The target is a bacterial Rap1a immunity protein domain-containing protein.

Target sequence: MKQWIVRLVTAGSLLLPVTAMPLTQEDFLVKTTRDLLNLCSAAADDPMQKEATQMCHGYLIGAVHYHEAAVSLGRKRLVCFPNPAPSRNEAVAEYVQWAKARPQHMNELPVETEFRFLMEKWPCK

Starting nanobody, numbered sequentially along the chain: DVQLQESGGGLVQAGGSLRLSCAASGSLDDMLVVGWWRQAPGKEREFVARIFVGFLIRLADSVKGRFTISIDSAENTLALQMNRLKPEDTAVYYCFAEDKGHYWGQGTQVTVSS

Co-folded model of the target and the binder:
């Protein structure tokens, strides 16, 4: 049960616009695309920013490595990366912007939205 | 341009089982997503189960442990095995497929009597 986790929601009605939500322990469970995007988009001054960024990159890299391993064992290739390989930092940033523009996918597993993005950007034709 | 046709719905007592099937005019193994959604009277259509890229399965929390989704590649059909049915499972069940477009079947009624 996750009833003990407290989230802060800030709304500015008279003075300031609504500010970004701080990172929570639940974000680090990485259950949904929303969780991963919160990690990837952590504010530079968030005390967990370094951990969030490392988890974000580690998750995305791990999923690609698993795909490559599965292909080497005979599974269908889903993504055809260019040679030379794309910049990781640029690809991650592009994934984040792509996923933020698609709220209908926020409850999907992050590996699903990662591969929706990768298959759209680098299709195997 | 993919045509989907559901079958296997009907009336069943609570605790019973039904197997839904969905025939497709295009290859289900080549779809980005195939799955089942349902709509109860007066409610919005809700997610039930899906297969992403032919193998990654997700089930709604309300059906985990009771429902199983699978593709029969030889017959090109998508199946939903529904066990331990509850009155709350009463709905029209829709077969769904996604590639560049979204495709829906016409729906099949499942009614679970208490």
């Amino acid at each position: 049960m996750k009833q003990w986790i407290v989230r802060l929601v800030t709304a500015g009605s008279l003075l300031l616009p609504v500010t970004a939500m701080p990172l929570t322990q639940e974000d680090f469970l990485v259950k949904t695309t929303r969780d991963l995007l919160n990690l990837c988009s952590a504010a530079a001054d968030d005390p967990m920013q370094k951990e969030a960024t490392q988890m974000c990159h580690g998750y995305l890299i791990g999923a690609v490595h698993y795909h490559e391993a599965a292909v080497s064992l005979g599974r269908k290739r889903l993504v055809c990366f260019p040679n030379p390989a794309p910049s990781r930092n640029e690809a991650v940033a592009e994934y984040v912007q792509w996923a933020k523009a698609r709220p209908q996918h926020m409850n999907e597993l992050p590996v699903e939205t990662e591969f929706r993005f990768l298959m759209e950007k680098w299709p195997c034709k | 341009d993919v045509q989907l046709q559901e079958s296997g719905g009907g009336l069943v007592q609570a605790g019973g089982s039904l197997r839904l099937s969905c025939a497709a005019s295009g290859s289900l193994d080549d779809m980005l997503v195939v799955g089942w959604w349902r709509q109860a009277p007066g409610k919005e259509r809700e997610f039930v189960a899906r297969i992403f890229v032919g193998f990654l399965i997700r089930l709604a929390d309300s059906v985990k442990g009771r429902f199983t989704i699978s593709i029969d590649s030889a017959e090109n059909t998508l199946a939903l095995q529904m066990n331990r049915l509850k009155p709350e499972d009463t709905a029209v069940y829709y077969c769904f497929a996604e590639d560049k477009g979204h495709y829906w079947g016409q729906g099949t009624q499942v009614t679970v009597s208490s």

Every structure and outcome here was computed, and none was measured.

## Mutant 1: V53I+L56T

Modeling suggested that, with V53I+L56T in CDR2, the binder roughly retained its affinity for the target. V53 had rested against target L78 and M119, while L56 only grazed target V111 and E112. The mutant could not be placed reliably, so its contacts were unknown, and the starting nanobody remained the working design.

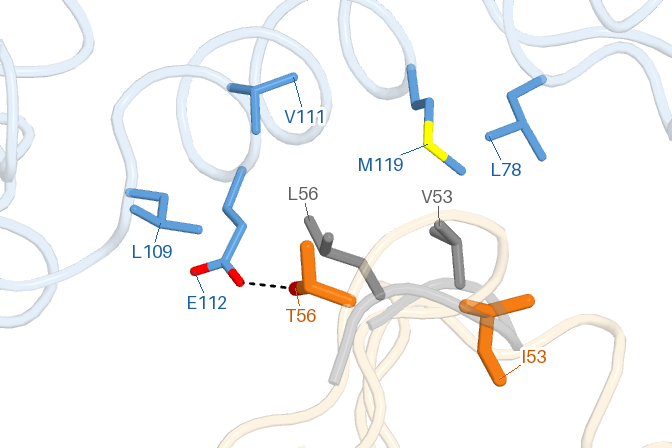
V53I+L56T, with old side chains in gray, new ones in orange, and target L78, L109, V111, E112 and M119 in blue. Each close-up shows one of several predicted models, with close polar atoms joined by dashes; only those that persist from model to model count as bonds in the text.

## Mutant 2: R58Q

R58Q, in CDR2, appeared to compromise predicted binding. The arginine had hydrogen-bonded to the backbone of target N107 and lain against target L109. Glutamine is shorter and uncharged and may have lost that hold, though no dependable pose emerged to show it. R58 stayed.

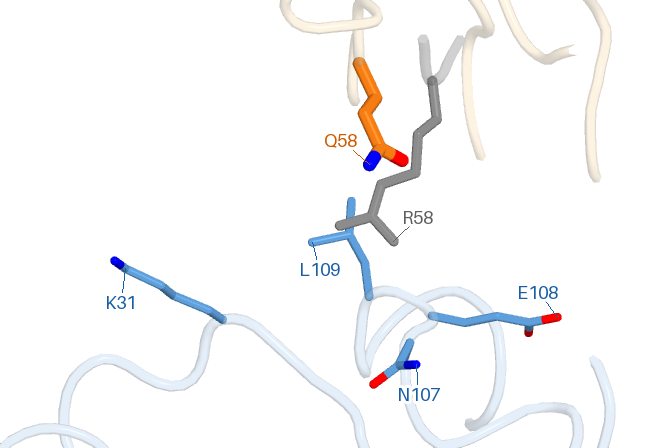
R58Q beside target K31, N107, E108 and L109.

## Mutant 3: F52H+V53S

With F52H+V53S, binding was expected to be poorer. F52 had nestled against target E112, F115 and R116, next to V53's contacts with target L78 and M119. Making both residues more polar probably weakened this largely nonpolar packing, but the mutant's placement was uncertain and neither mutation could be blamed alone. Both were dropped.

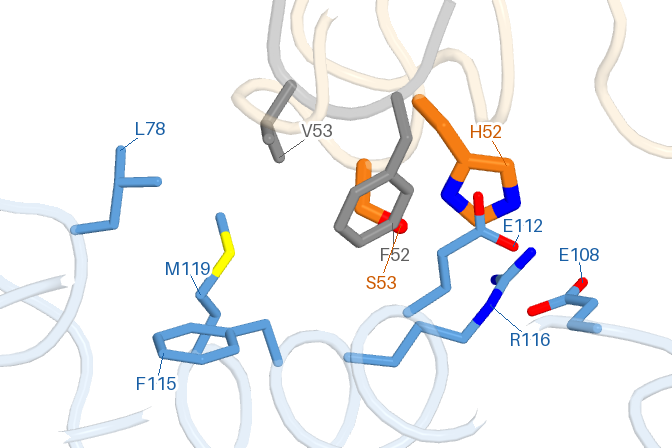
F52H+V53S among target L78, E108, E112, F115, R116 and M119.

## Mutant 4: R58K

Predicted engagement of the target by the R58K variant waned. Lysine preserved the positive charge but lacked the flat guanidinium group of the arginine that had reached target N107 and L109. Charge alone was apparently not enough, although the model settled on no clear pose. The working design was unchanged.

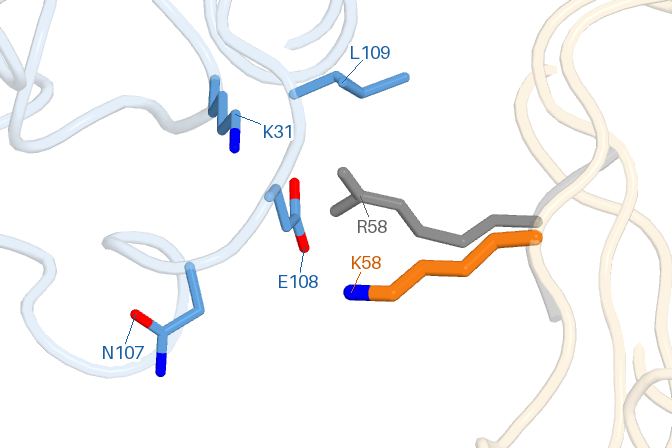
R58K near target K31, N107, E108 and L109.

## Mutant 5: F55W+R58H

The computed outcome of F55W+R58H was an improvement in binding. In CDR2, F55 had brushed target R75, and W55 brushed target Y66 instead. H58 kept the contact with target L109 but gave up the hydrogen bond to N107. Binder D30 also lost its salt bridge to target K76, and binder L32 its contact with target R116.

These mostly lost contacts did not explain the gain, and the credit could not be divided between the mutations. The pair entered the working design together.

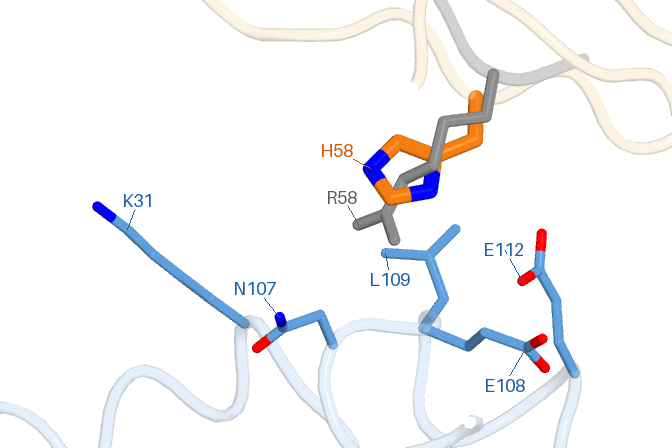
The R58H mutation with target K31, N107, E108, L109 and E112.

## Mutant 6: L56I

L56I produced tighter binding in the model. In the working design, L56 had leaned on target E112, whereas isoleucine leaned on target V111. Branching closer to the backbone may have steered this hydrophobic side chain toward a better-matched, nonpolar partner. I56 was carried forward.

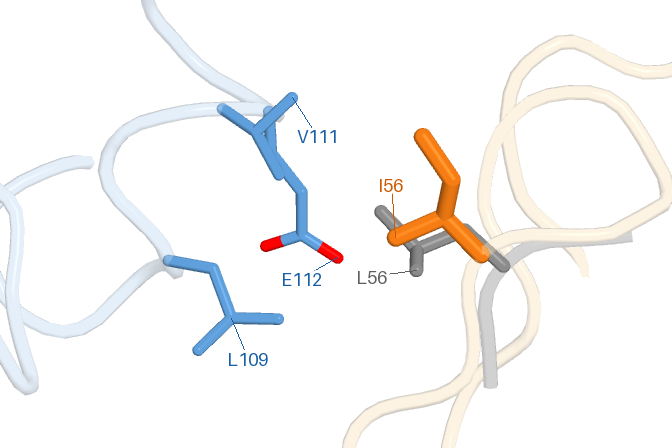
L56I next to target L109, V111 and E112.

## Mutant 7: G54W

Modeling suggested that, upon G54W in CDR2, the binder lost a great deal of affinity. Glycine had only skimmed target R75. Tryptophan pressed against target A70, R75 and L78 and hydrogen-bonded to the K76 backbone, while binder I56 picked up target E112.

However, binder W55 lost a contact it had by then made with target R75, and binder R50 lost one with target E108. The bulky ring may have displaced its neighbors or strained a turn that needed glycine's flexibility. G54 stayed.

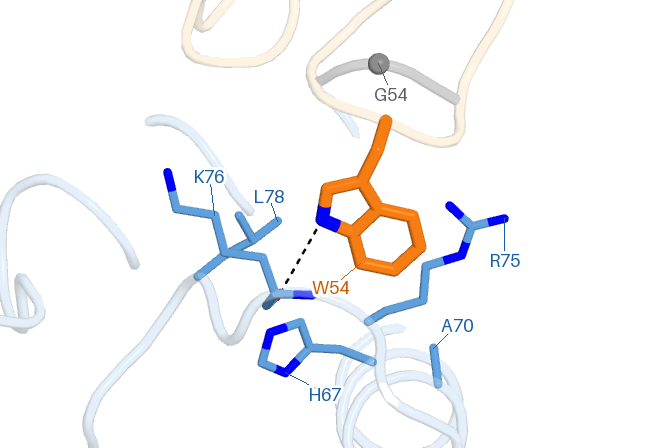
G54W with target H67, A70, R75, K76 and L78.

## Mutant 8: H58W

H58W appeared to weaken modeled binding. Histidine had by now settled against both target E108 and L109, but tryptophan kept only L109. Binder R50 also lost E108, although the salt bridge from binder D30 to target K76 returned. The larger ring probably fitted this spot less well, and H58 was retained.

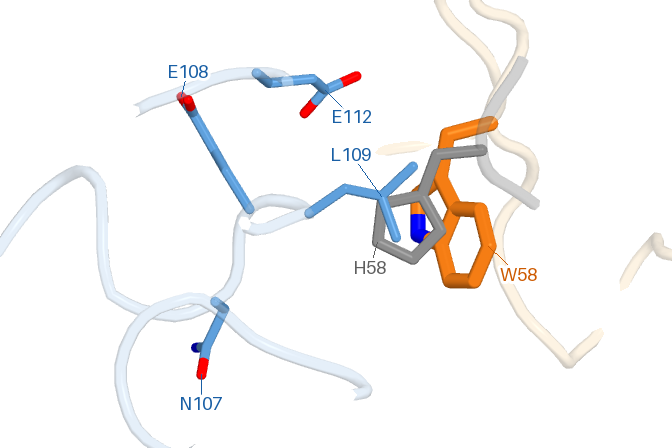
H58W beside target N107, E108, L109 and E112.

## Mutant 9: L32W+F52V

With L32W+F52V, predicted binding was far poorer. L32, in CDR1, had touched target M119, and F52 had covered target E112, F115 and R116. Tryptophan may have crowded the first site while valine underfilled the second, but without a trustworthy pose this was only a guess. Neither was adopted.

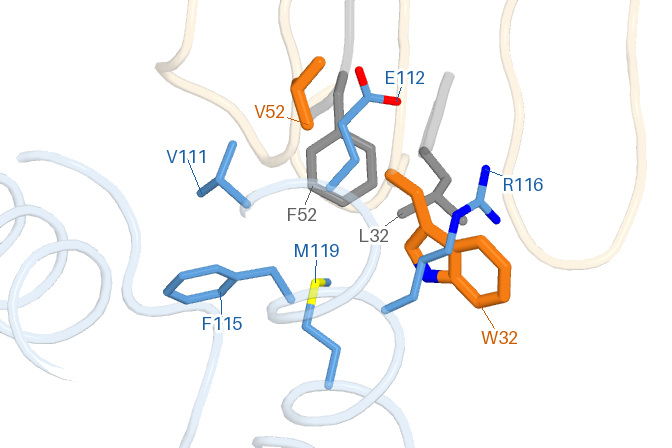
L32W+F52V near target V111, E112, F115, R116 and M119.

## Mutant 10: F52N+V53I

Computed engagement by the F52N+V53I variant fell sharply, and the pair was discarded. No convincing arrangement replaced the old contacts of F52 with target E112, F115 and R116, or of V53 with target L78 and M119. V53I had been part of a roughly neutral mutant earlier, so suspicion fell mainly on trading the aromatic ring for a small, polar asparagine.

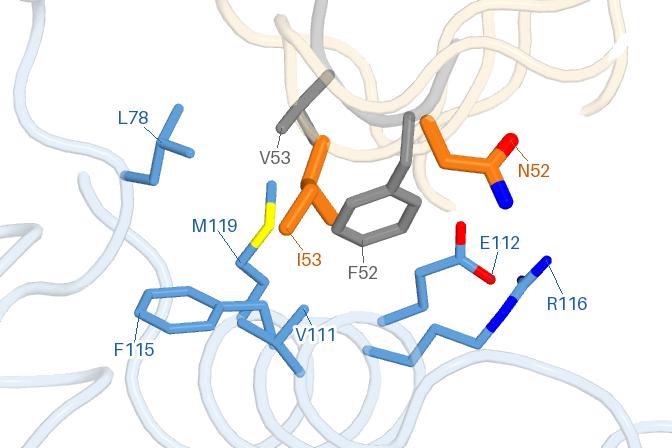
F52N+V53I among target L78, V111, E112, F115, R116 and M119.

## Mutant 11: I56S+I57F

The predicted outcome of I56S+I57F was a large loss of binding. I56 had sat against target V111, while its CDR2 neighbor I57 made only glancing contact with target L109. Serine offers little nonpolar surface and phenylalanine needs more room, so either could have been responsible, and the pose was too uncertain to help. Both isoleucines stayed.

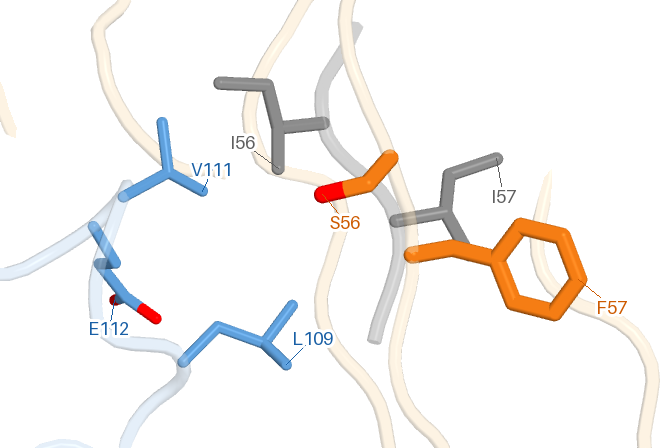
I56S+I57F beside target L109, V111 and E112.

## Mutant 12: R50K+G54F

R50K+G54F gave weaker computed binding. R50, in CDR2, had lain along target E108 and E112 and formed a salt bridge with E112; lysine kept only the bridge. F54 just grazed target R75, as glycine had, and binder W55 gained target L78. Thinner packing at 50 or the loss of glycine at 54 could each have mattered. The pair was set aside.

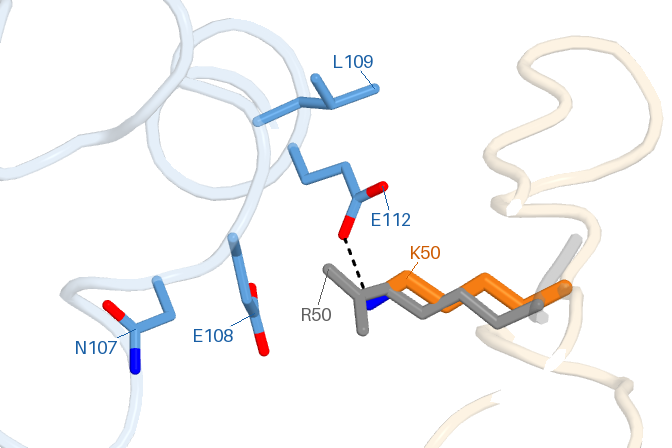
The R50K mutation with target N107, E108, L109 and E112.

## Mutant 13: H58N

Modeling suggested that, upon H58N, the binder lost affinity. Like tryptophan, asparagine held on to target L109 but not E108, and binder D30 again paired with target K76. With both a larger and a smaller replacement faring worse, histidine's compact ring seemed well suited to reaching both residues. It remained in the working design.

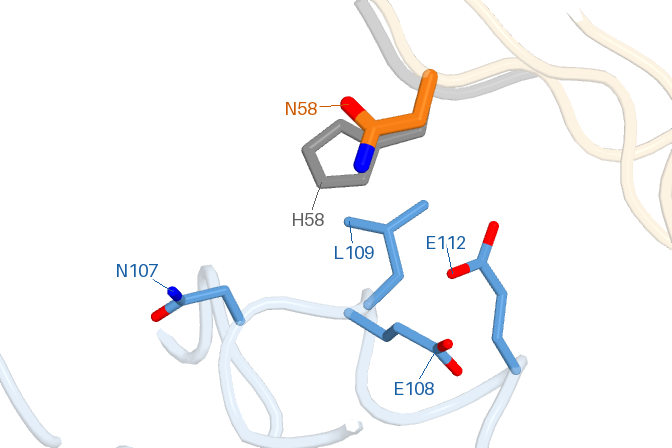
H58N near target N107, E108, L109 and E112.

## Mutant 14: R50H

R50H appeared to boost predicted binding. Histidine gave up arginine's contact with target E108 and exchanged the salt bridge to target E112 for a hydrogen bond, while still resting against that residue. Binder I56 gained E112 as well. A shorter side chain may have let the loop close more snugly around this glutamate, making charge pairing dispensable. H50 joined the working design.

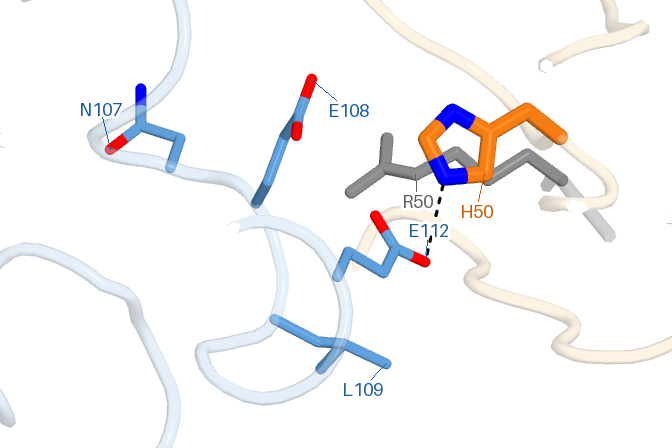
R50H beside target N107, E108, L109 and E112.

## Mutant 15: L32F

With L32F, binding was expected to be much poorer. Leucine and phenylalanine both met target M119, so the contacts did not account for the drop. The rigid, larger ring may have been hard to accommodate, which would also fit the earlier mutant carrying L32W. L32 was kept.

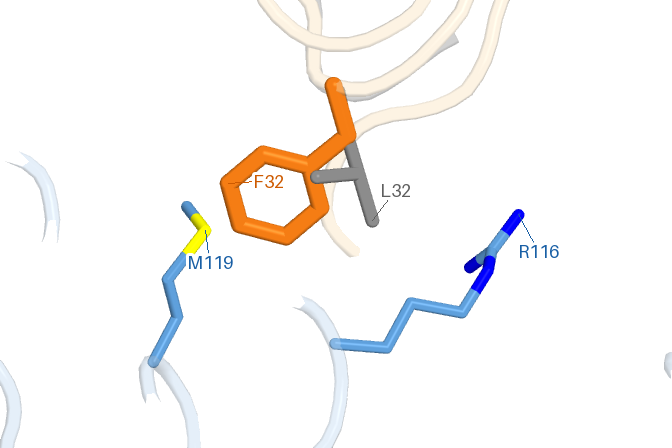
L32F with target R116 and M119.

## Mutant 16: F52R

Modeled engagement by the F52R variant dropped steeply, and no credible pose was found. Arginine could in principle have paired with target E112, but it removed the ring that had lain against E112, F115 and R116 and probably brought like charge close to R116. Made alone, this mutation gave the clearest evidence for F52, which stayed.

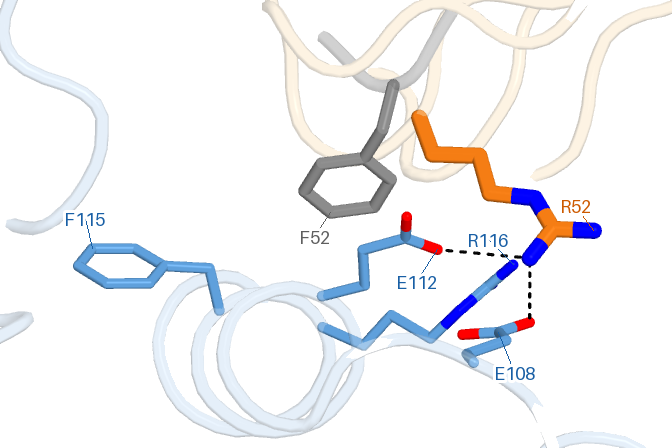
F52R near target E108, E112, F115 and R116.

## What the target wants

The best design carried R50H+F55W+L56I+R58H. It was predicted to bind far better than the starting nanobody, with moderate confidence in the modeled interface.

Final sequence: DVQLQESGGGLVQAGGSLRLSCAASGSLDDMLVVGWWRQAPGKEREFVAHIFVGWIIHLADSVKGRFTISIDSAENTLALQMNRLKPEDTAVYYCFAEDKGHYWGQGTQVTVSS

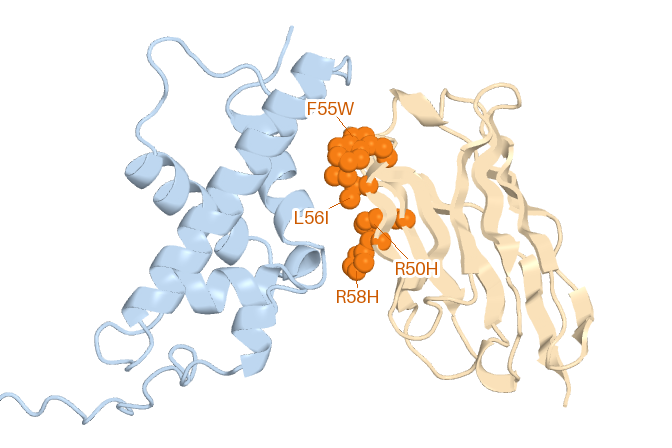
The final complex, with the target in pale blue, the binder in pale orange, and side chains that differ from the start as orange spheres.

The predictions favor an interface carried mainly by CDR2. At its center, binder F52 lies against the helical target residues E112, F115 and R116, and every mutant that replaced it fared worse. Around it, modest aliphatic side chains suit the nonpolar surface: binder L32 at target M119, V53 at L78 and M119, and I56 at V111 and E112.

Near the target's glutamates, the models prefer compact histidines, with binder H50 hydrogen-bonding to E112 and H58 resting on E108 and L109. Binder W55 reaches target Y66 and R75, and E98 in CDR3 keeps a salt bridge to target R116, though neither was tested alone.

The predictions argue against aromatic bulk at binder positions 32 and 54, small or polar replacements at 52, and tryptophan or asparagine in place of H58. They also caution against chasing contacts for their own sake: G54W added several and fared far worse, while R50H surrendered a salt bridge and improved.